Scientist: The target is a death-on-curing protein from Trichococcus, possibly just one domain of it. Where does our nanobody sit?

Colleague: On a patch of helices and the strand and loops beside them. Every structure and binding effect here is computed, not measured.

Scientist: Numbering runs sequentially along each chain, without an antibody scheme.

The target is: MNYLTEEQLIQINARIIQKFTPQEIIGVREKEGLNAVVEAPKATAFGEDAYPTIFDKAAVLLLGIAGKQLFQNANKRTAIAATDIFLHINGYTATWEHDEYIAFVMDVVQRSEETTNDFDELKQDTSAKLQEKYKTKN

The starting nanobody, our first template, is: QVQLQESGGGLVQPGGSLRLSCAASGFTIDSYAMRWYRQAPGEEREFVAFIYVFFDITNYADSVKGRFTISRDNGKNTLYLQMNSLKPEDTAVYFCVAVRRGGRESWGQGTQVTVSS

Folding the sequences together gives this model.
Amino acid sequence: MNYLTEEQLIQINARIIQKFTPQEIIGVREKEGLNAVVEAPKATAFGEDAYPTIFDKAAVLLLGIAGKQLFQNANKRTAIAATDIFLHINGYTATWEHDEYIAFVMDVVQRSEETTNDFDELKQDTSAKLQEKYKTKN
Amino acid sequence: QVQLQESGGGLVQPGGSLRLSCAASGFTIDSYAMRWYRQAPGEEREFVAFIYVFFDITNYADSVKGRFTISRDNGKNTLYLQMNSLKPEDTAVYFCVAVRRGGRESWGQGTQVTVSS
């Protein structure tokens, strides 16, 4: 299992801003939150993965970045790119169009913001959708 | 029309170095995930190295970490694999692959690398 690092998340964020919104400030806002997001997919309980499938891990990563203010700017766009990259470095390729993926992420983020969240349900829904839309090319 | 052409393979002694090139036409590599795979006779294809070109995010198989470096020259639309400290077990045909959204892959024809004393 190949995981993204803090440095790689910072690099992803910076490249998005440089390319698409170069007027925005590049920087980490929440350093401890950034570490927490990088470590969350690796979490274990009782010697077992807390997030046993790659899609569970990808969902945790997506929600952790998109739902927080880890960076000064481009947090949602960073979540979109980082999740796709995470699946790619583990041998998965998206079968859905980019616009469909963006729309899905925006819906997930809106759901996470609207009410007292049920994280497990939102994570499960996100994981299932990613599994449907990403396939191995190994 | 998408095309990939590998070059730079050959015969080299153990401990030697080679640099493979993959010239791309019909698309801009900056918009793609690019990969190197290898296949030894009688074996299944094996992942070697990956680059998500726009983000400059790389990944390597454990067997080549520290010895191989994937890179690119966007101006030449060309992907590279620098292979150092070559071992006999690195002997294989090496393939360059462009990965596109929608599940499509474009493969080159491969270039032979032989590491032998």

In CDR3, the binder's R101 forms a salt bridge with target D84, hydrogen-bonds to the W96 backbone and touches H98. Is R101->G a mutation I'd regret ordering?

Colleague: Probably; predicted binding gets worse, so the template stays. The glycine variant has no reliable pose to interpret, though losing the charge pair may matter in this sequence.

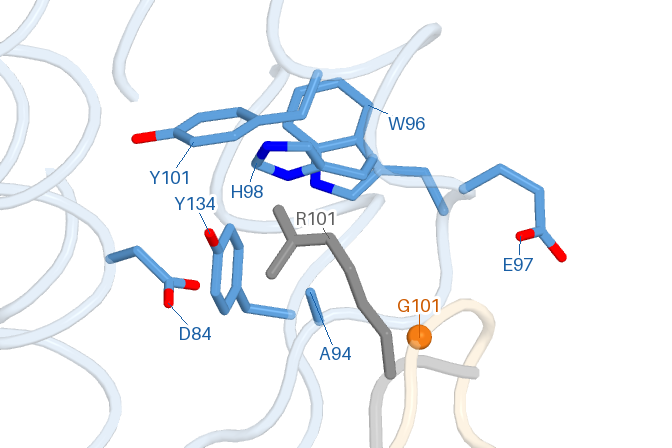
R101->G near target D84, W96 and H98, with the old side chain gray, the new one orange and target residues blue. Each close-up shows one of several predicted models, with close polar atoms joined by dashes; the text counts only contacts that most of the models share.

Scientist: Binder S31 in CDR1 has no steady contact, while F54 in CDR2 lies against target R15, K19 and F20. Assess whether S31->D with F54->M damages binding.

Colleague: It doesn't; predicted binding improves, and both enter the template. Binder D31 and D30 now form salt bridges with K19. M54 touches I16, K19 and F20, with a backbone hydrogen bond to R15, while R101 loses its bond to W96. Acids suit a lysine and flexible methionine suits a hydrophobic patch, but neither mutation can be credited alone.

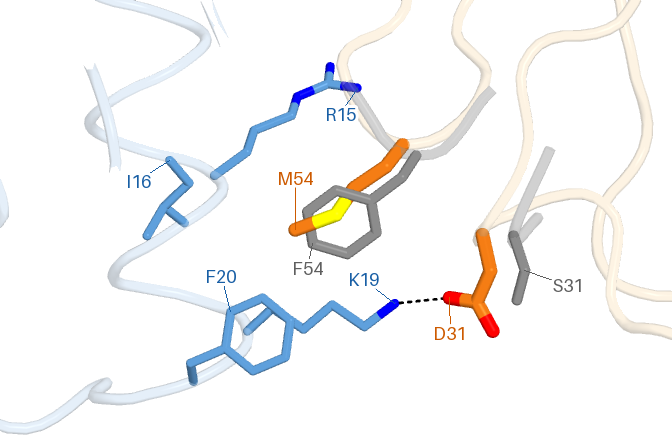
S31->D and F54->M beside target R15, I16, K19 and F20.

Scientist: Y52 in the binder's CDR2 hydrogen-bonds to target D84 and rests on I85. Rate Y52->L as positive, negative or null for affinity.

Colleague: Strongly negative, by prediction, so we keep tyrosine. The variant gets no dependable pose. Leucine lacks both the flat ring and the hydroxyl, and presumably cannot fill the same space.

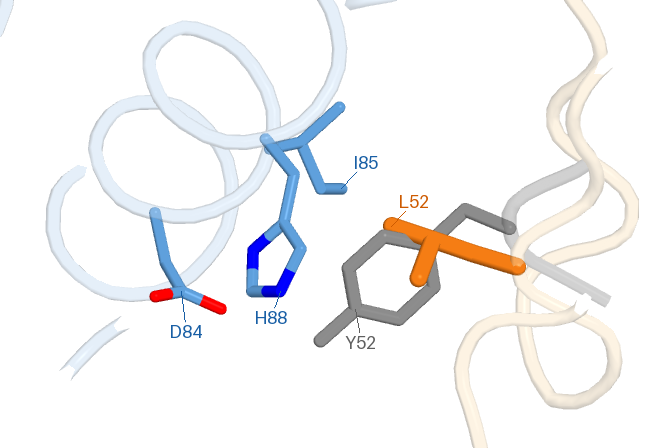
Y52->L near target D84, I85 and H88.

Scientist: Binder N59 in CDR2 touches target I89 and hydrogen-bonds to its backbone. G102 in CDR3 only grazes the stretch from A94 to E97. Do N59->Y and G102->F together weaken or strengthen the association?

Colleague: They weaken it in the model, and neither stays. Y59 touches N2 and I89 but loses the hydrogen bond. F102 reaches target I80, D84, W96, H98 and Y101. The added contact may not repay the lost bond or the loop's lost flexibility.

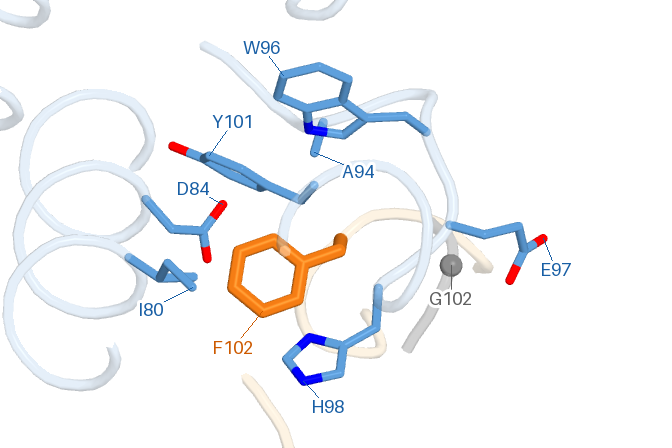
G102->F among target I80, D84, W96, H98 and Y101, with the old binder laid onto the new pose.

Scientist: Binder Y52 meets target D84 and I85, and I57, also in CDR2, nestles against Q8, I12 and I85. Would I regret Y52->T with I57->L?

Colleague: Probably; predicted binding gets much worse, and the template stands. No trustworthy pose emerges. Removing the tyrosine could be enough to explain it, so we learn little about leucine at 57.

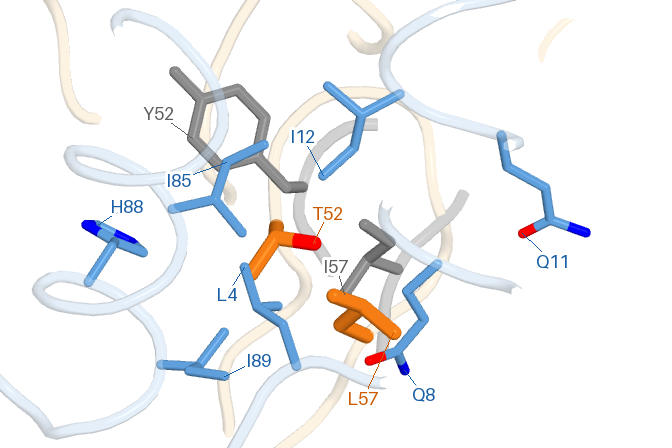
Y52->T and I57->L near target Q8, I12, I85 and H88.

Scientist: Assess whether G102->L alone damages binding, given that the binder's glycine just brushes target A94 through E97.

Colleague: It does; predicted binding suffers badly, so glycine stays. The pose is too uncertain to read. Since the variant with phenylalanine also fares worse, I suspect this turn needs glycine's small size or backbone freedom.

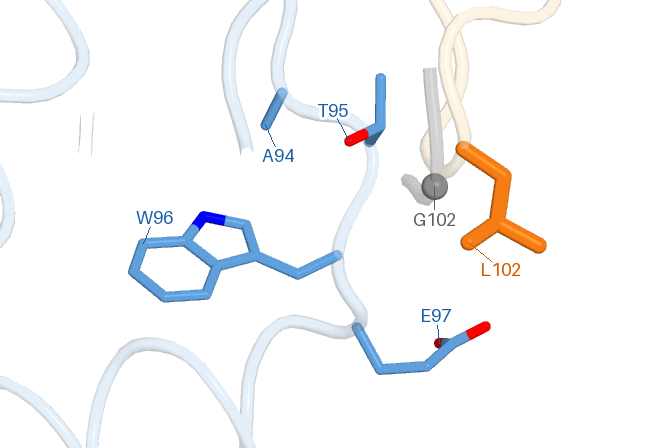
G102->L beside target A94, T95, W96 and E97.

Scientist: V99 in the binder's CDR3 touches target H88 and T93. How would you rate V99->Y for affinity?

Colleague: Strongly positive, by prediction, and it joins the template. Y99 keeps both contacts and extends to K137, while binder R104 gains a salt bridge with E97. The larger ring probably covers surface that valine cannot reach, and may help settle the loop.

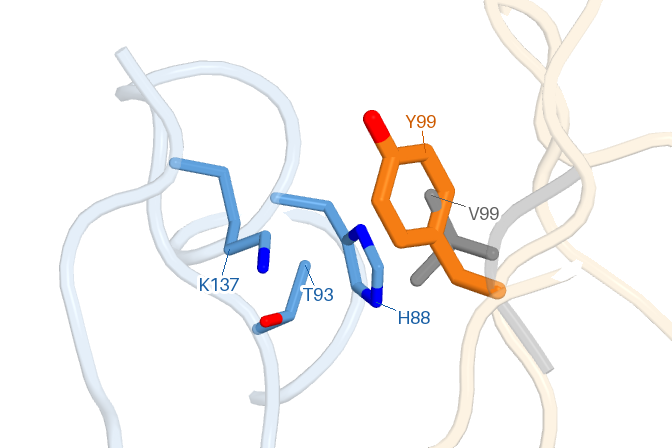
V99->Y against target H88, T93 and K137.

Scientist: Binder D56 in CDR2 skims target Q11 and R15, and Y99 spans H88, T93 and K137. Does D56->Y with Y99->T weaken or strengthen the association?

Colleague: It is expected to weaken it, so we drop both. Y56 leans on R15 and makes a backbone hydrogen bond to Q11. T99 keeps H88 and T93 but lets go of K137, which now lies near the binder's Y37 and its likewise positive R35. That fits a preference for a large residue at 99, though the pair leaves it unproven.

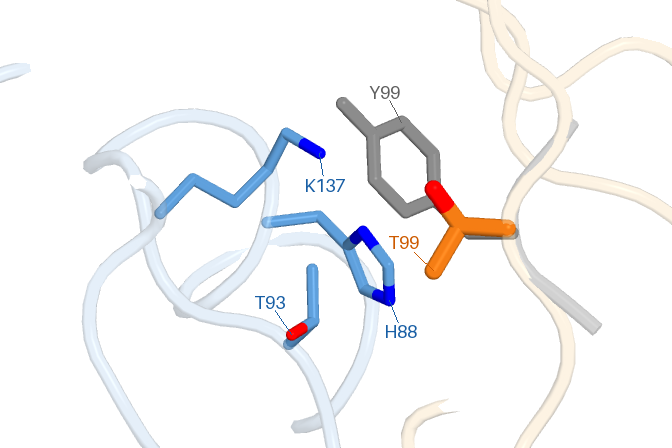
Y99->T near target H88, T93 and K137.

Scientist: R35 in the binder's CDR1 hydrogen-bonds to the backbone of target H88, and G103 in CDR3 pairs backbone to backbone with A94. Would I regret R35->K with G103->S?

Colleague: Probably; computed binding is far worse, and neither is kept. K35 still hydrogen-bonds to H88, but the bond to its backbone goes. S103 has no steady contact, and R104 loses its bridge to E97. Serine may disturb the loop's pairing, or lysine may be a poor stand-in for arginine's broad tip.

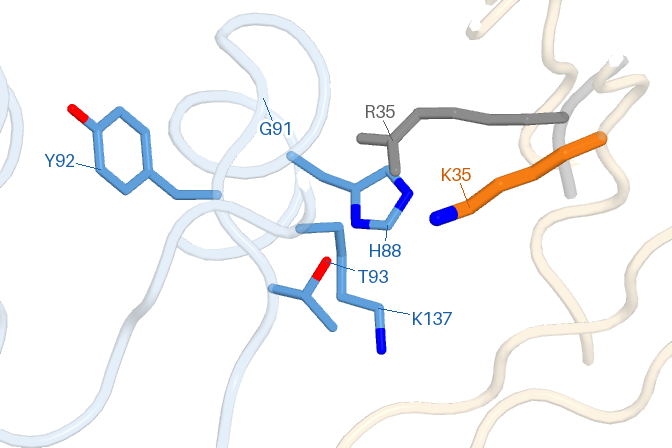
R35->K near target H88, Y92, T93 and K137.

Scientist: Assess whether D56->L by itself damages binding. That binder aspartate makes only glancing contact with target Q11 and R15.

Colleague: It doesn't; predicted binding is about the same, and the template keeps aspartate. L56 rests against R15 to no clear benefit. Trading an acid for a hydrophobe so quietly suggests this side chain contributes little.

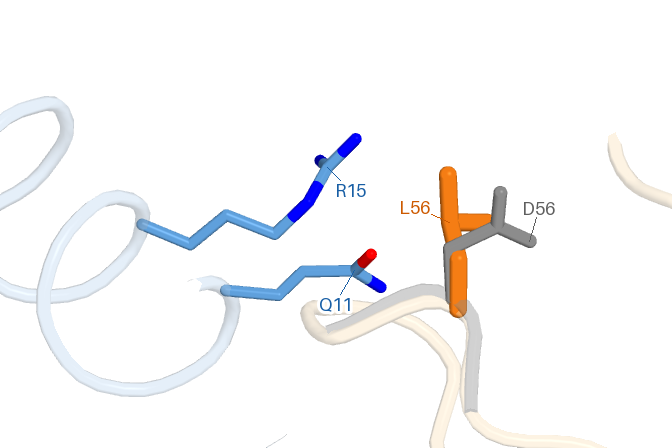
D56->L beside target Q11 and R15.

Scientist: With binder R35 bonded to the backbone of target H88, and D56 at the fringe of Q11 and R15, rate R35->Y plus D56->M.

Colleague: Negative, most likely, in the model, so the template is unchanged. Y35 keeps that bond and adds hydrogen bonds to H88 and K137. M56 touches R15 and bonds through its backbone to Q11. However, the salt bridges from binder D30 to K19 and E105 to K137 disappear, with E105 turning to K135. Those shifts may offset the gains, but the contacts don't settle it.

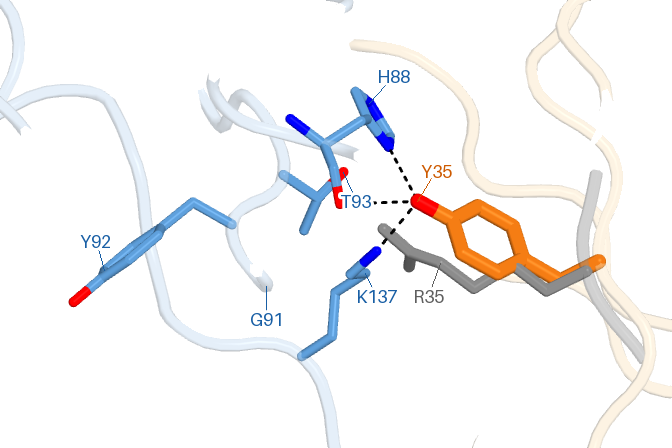
R35->Y near target H88, Y92, T93 and K137.

Scientist: Binder M54 touches target K19 and F20 and makes a backbone bond to R15, while R35 holds the H88 backbone. Does R35->W with M54->Q weaken or strengthen the association?

Colleague: It weakens it greatly in the prediction, and both are discarded. W35 lies against H88, I89 and K137 without the hydrogen bond. Q54 hardly engages R15, K19 or F20. Either a bulky ring in a hydrogen-bonding spot or a polar amide on a hydrophobic patch could be responsible.

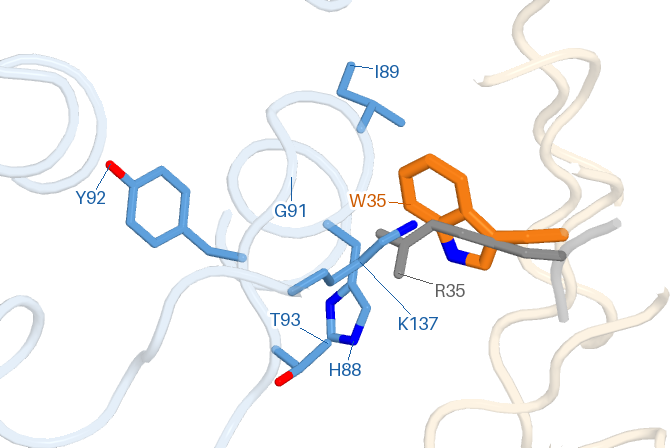
R35->W near target H88, I89 and K137.

Scientist: A33 in the binder's CDR1 touches target H88, and M54 sits by R15, K19 and F20. Would I regret A33->P with M54->Y?

Colleague: Not really; predicted binding is essentially unchanged, and we stay with the template. P33 still touches H88. Y54 hydrogen-bonds with R15 and lies along R15 and K19. Binder D30 loses its bridge to K19 and Y52 its bond to D84, so either the new contacts compensate or those links are dispensable.

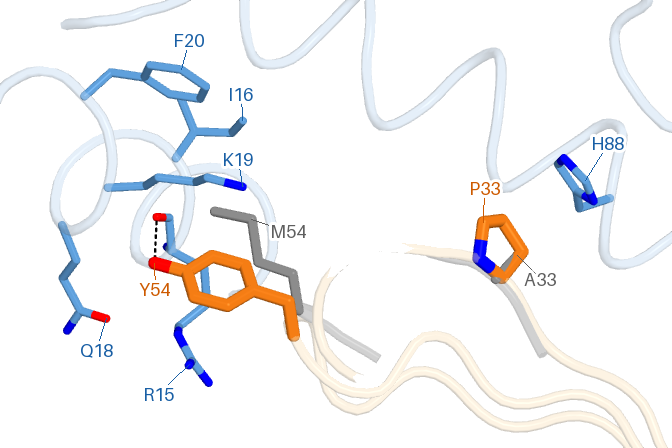
A33->P and M54->Y near target R15, K19, F20 and H88.

Scientist: F55 in the binder's CDR2 sits among target I12, R15, I16, A81 and I85, with a backbone hydrogen bond to Q11. Assess whether F55->L damages binding.

Colleague: It does; computed binding suffers, and phenylalanine stays. L55 touches only R15 and I16, its backbone bond moving to R15. Binder Y32 picks up D84 and H88, but D30 and D31 both lose K19. Leucine seems too small for this hydrophobic pocket, which may let the neighboring loop shift.

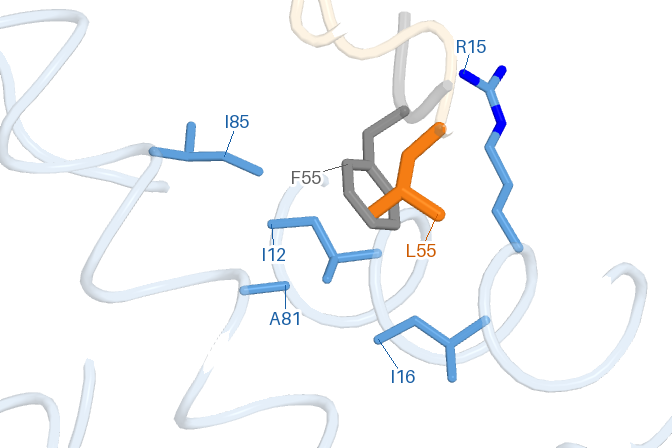
F55->L among target I12, R15, I16, A81 and I85.

Scientist: M34 in the binder's CDR1 has no steady target contact, and R101 now touches only H98. Rate M34->F with R101->G.

Colleague: Positive, most likely, by prediction, and both go into the template. F34 has no steady contact either, and G101 merely grazes W96, so the contacts don't explain the gain. Unlike in the first step, R101 has no salt bridge to D84 to lose, which may make it cheaper to remove. F34 might help the nanobody's own packing, but its effect isn't isolated.

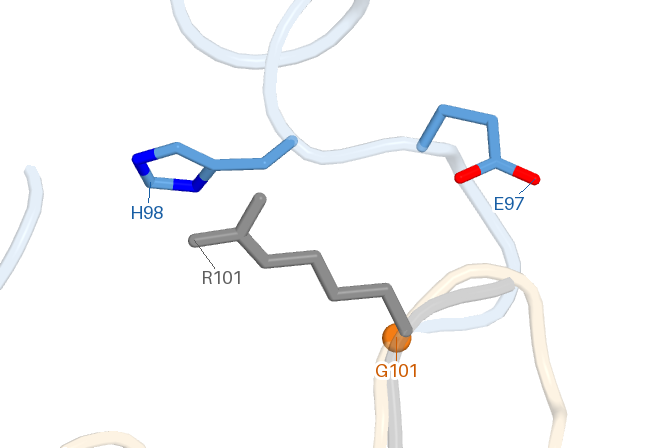
R101->G near target E97 and H98.

Scientist: Binder Y52 bonds to target D84 and touches I85, and I57 contacts Q8, I12 and I85. Does Y52->L with I57->V weaken or strengthen the association?

Colleague: It weakens it sharply in the model, so neither is carried forward. Both new residues touch only I85, and binder A33 and Y99 lose H88. Smaller side chains probably leave the helical face poorly covered, though the earlier step with Y52->L alone suggests that mutation could suffice.

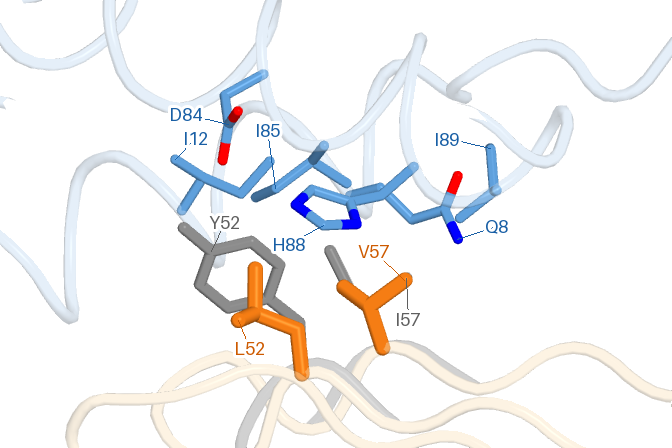
Y52->L and I57->V near target Q8, I12, D84 and I85.

Scientist: Would I regret I57->W, replacing that binder isoleucine against target Q8, I12 and I85?

Colleague: Probably; predicted binding gets far worse, and isoleucine stays. W57 touches L4, Q8, I85 and I89 but leaves I12. Binder N59 loses its bond to the I89 backbone, and D30 its bridge to K19. The ring is probably too bulky to take isoleucine's place without displacing its neighbors.

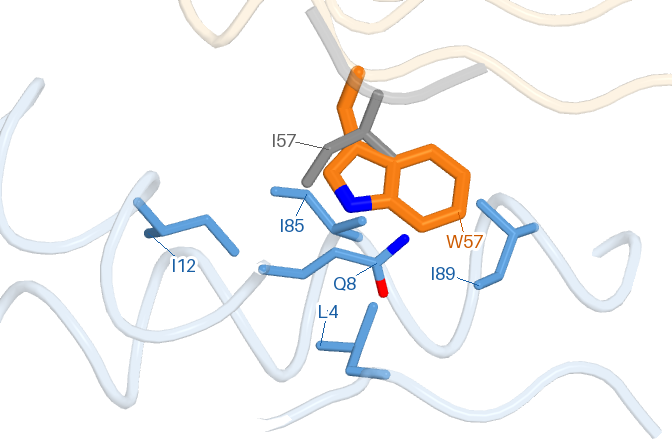
I57->W among target L4, Q8, I12, I85 and I89.

Scientist: Which design comes out best overall?

Colleague: The template carrying S31->D, M34->F, F54->M, V99->Y and R101->G. It is predicted to bind far better than the start, with a confidently modelled interface.

Its sequence is: QVQLQESGGGLVQPGGSLRLSCAASGFTIDDYAFRWYRQAPGEEREFVAFIYVMFDITNYADSVKGRFTISRDNGKNTLYLQMNSLKPEDTAVYFCVAYRGGGRESWGQGTQVTVSS

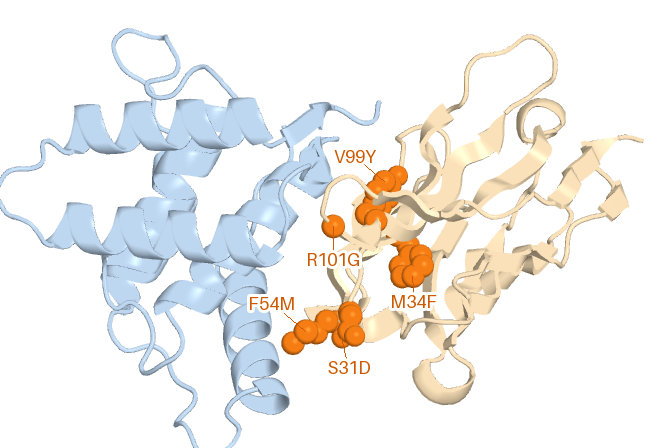
The final complex, with the target pale blue, the binder pale orange and side chains that differ from the start as orange spheres.

Scientist: So what does this target want from a binder?

Colleague: The predictions favor a closely fitted CDR2 over the target's I12, I16, A81 and I85: aromatics at binder positions 52 and 55, isoleucine at 57, and methionine or perhaps a ring at 54. They favor tyrosine at 99, against target H88 and T93, and glycine at 102, where the backbone pairs with W96.

On evidence from paired mutations, they also favor acids in CDR1 facing target K19, arginine at 35 for the H88 backbone, asparagine at 59 for the I89 backbone, and glycine at 103 for A94. Position 56 looks tolerant, and 101 may depend on context. They argue against shrinking 52 or 55, putting tryptophan at 57, or adding bulk at 102, even where a larger side chain reaches more of the target.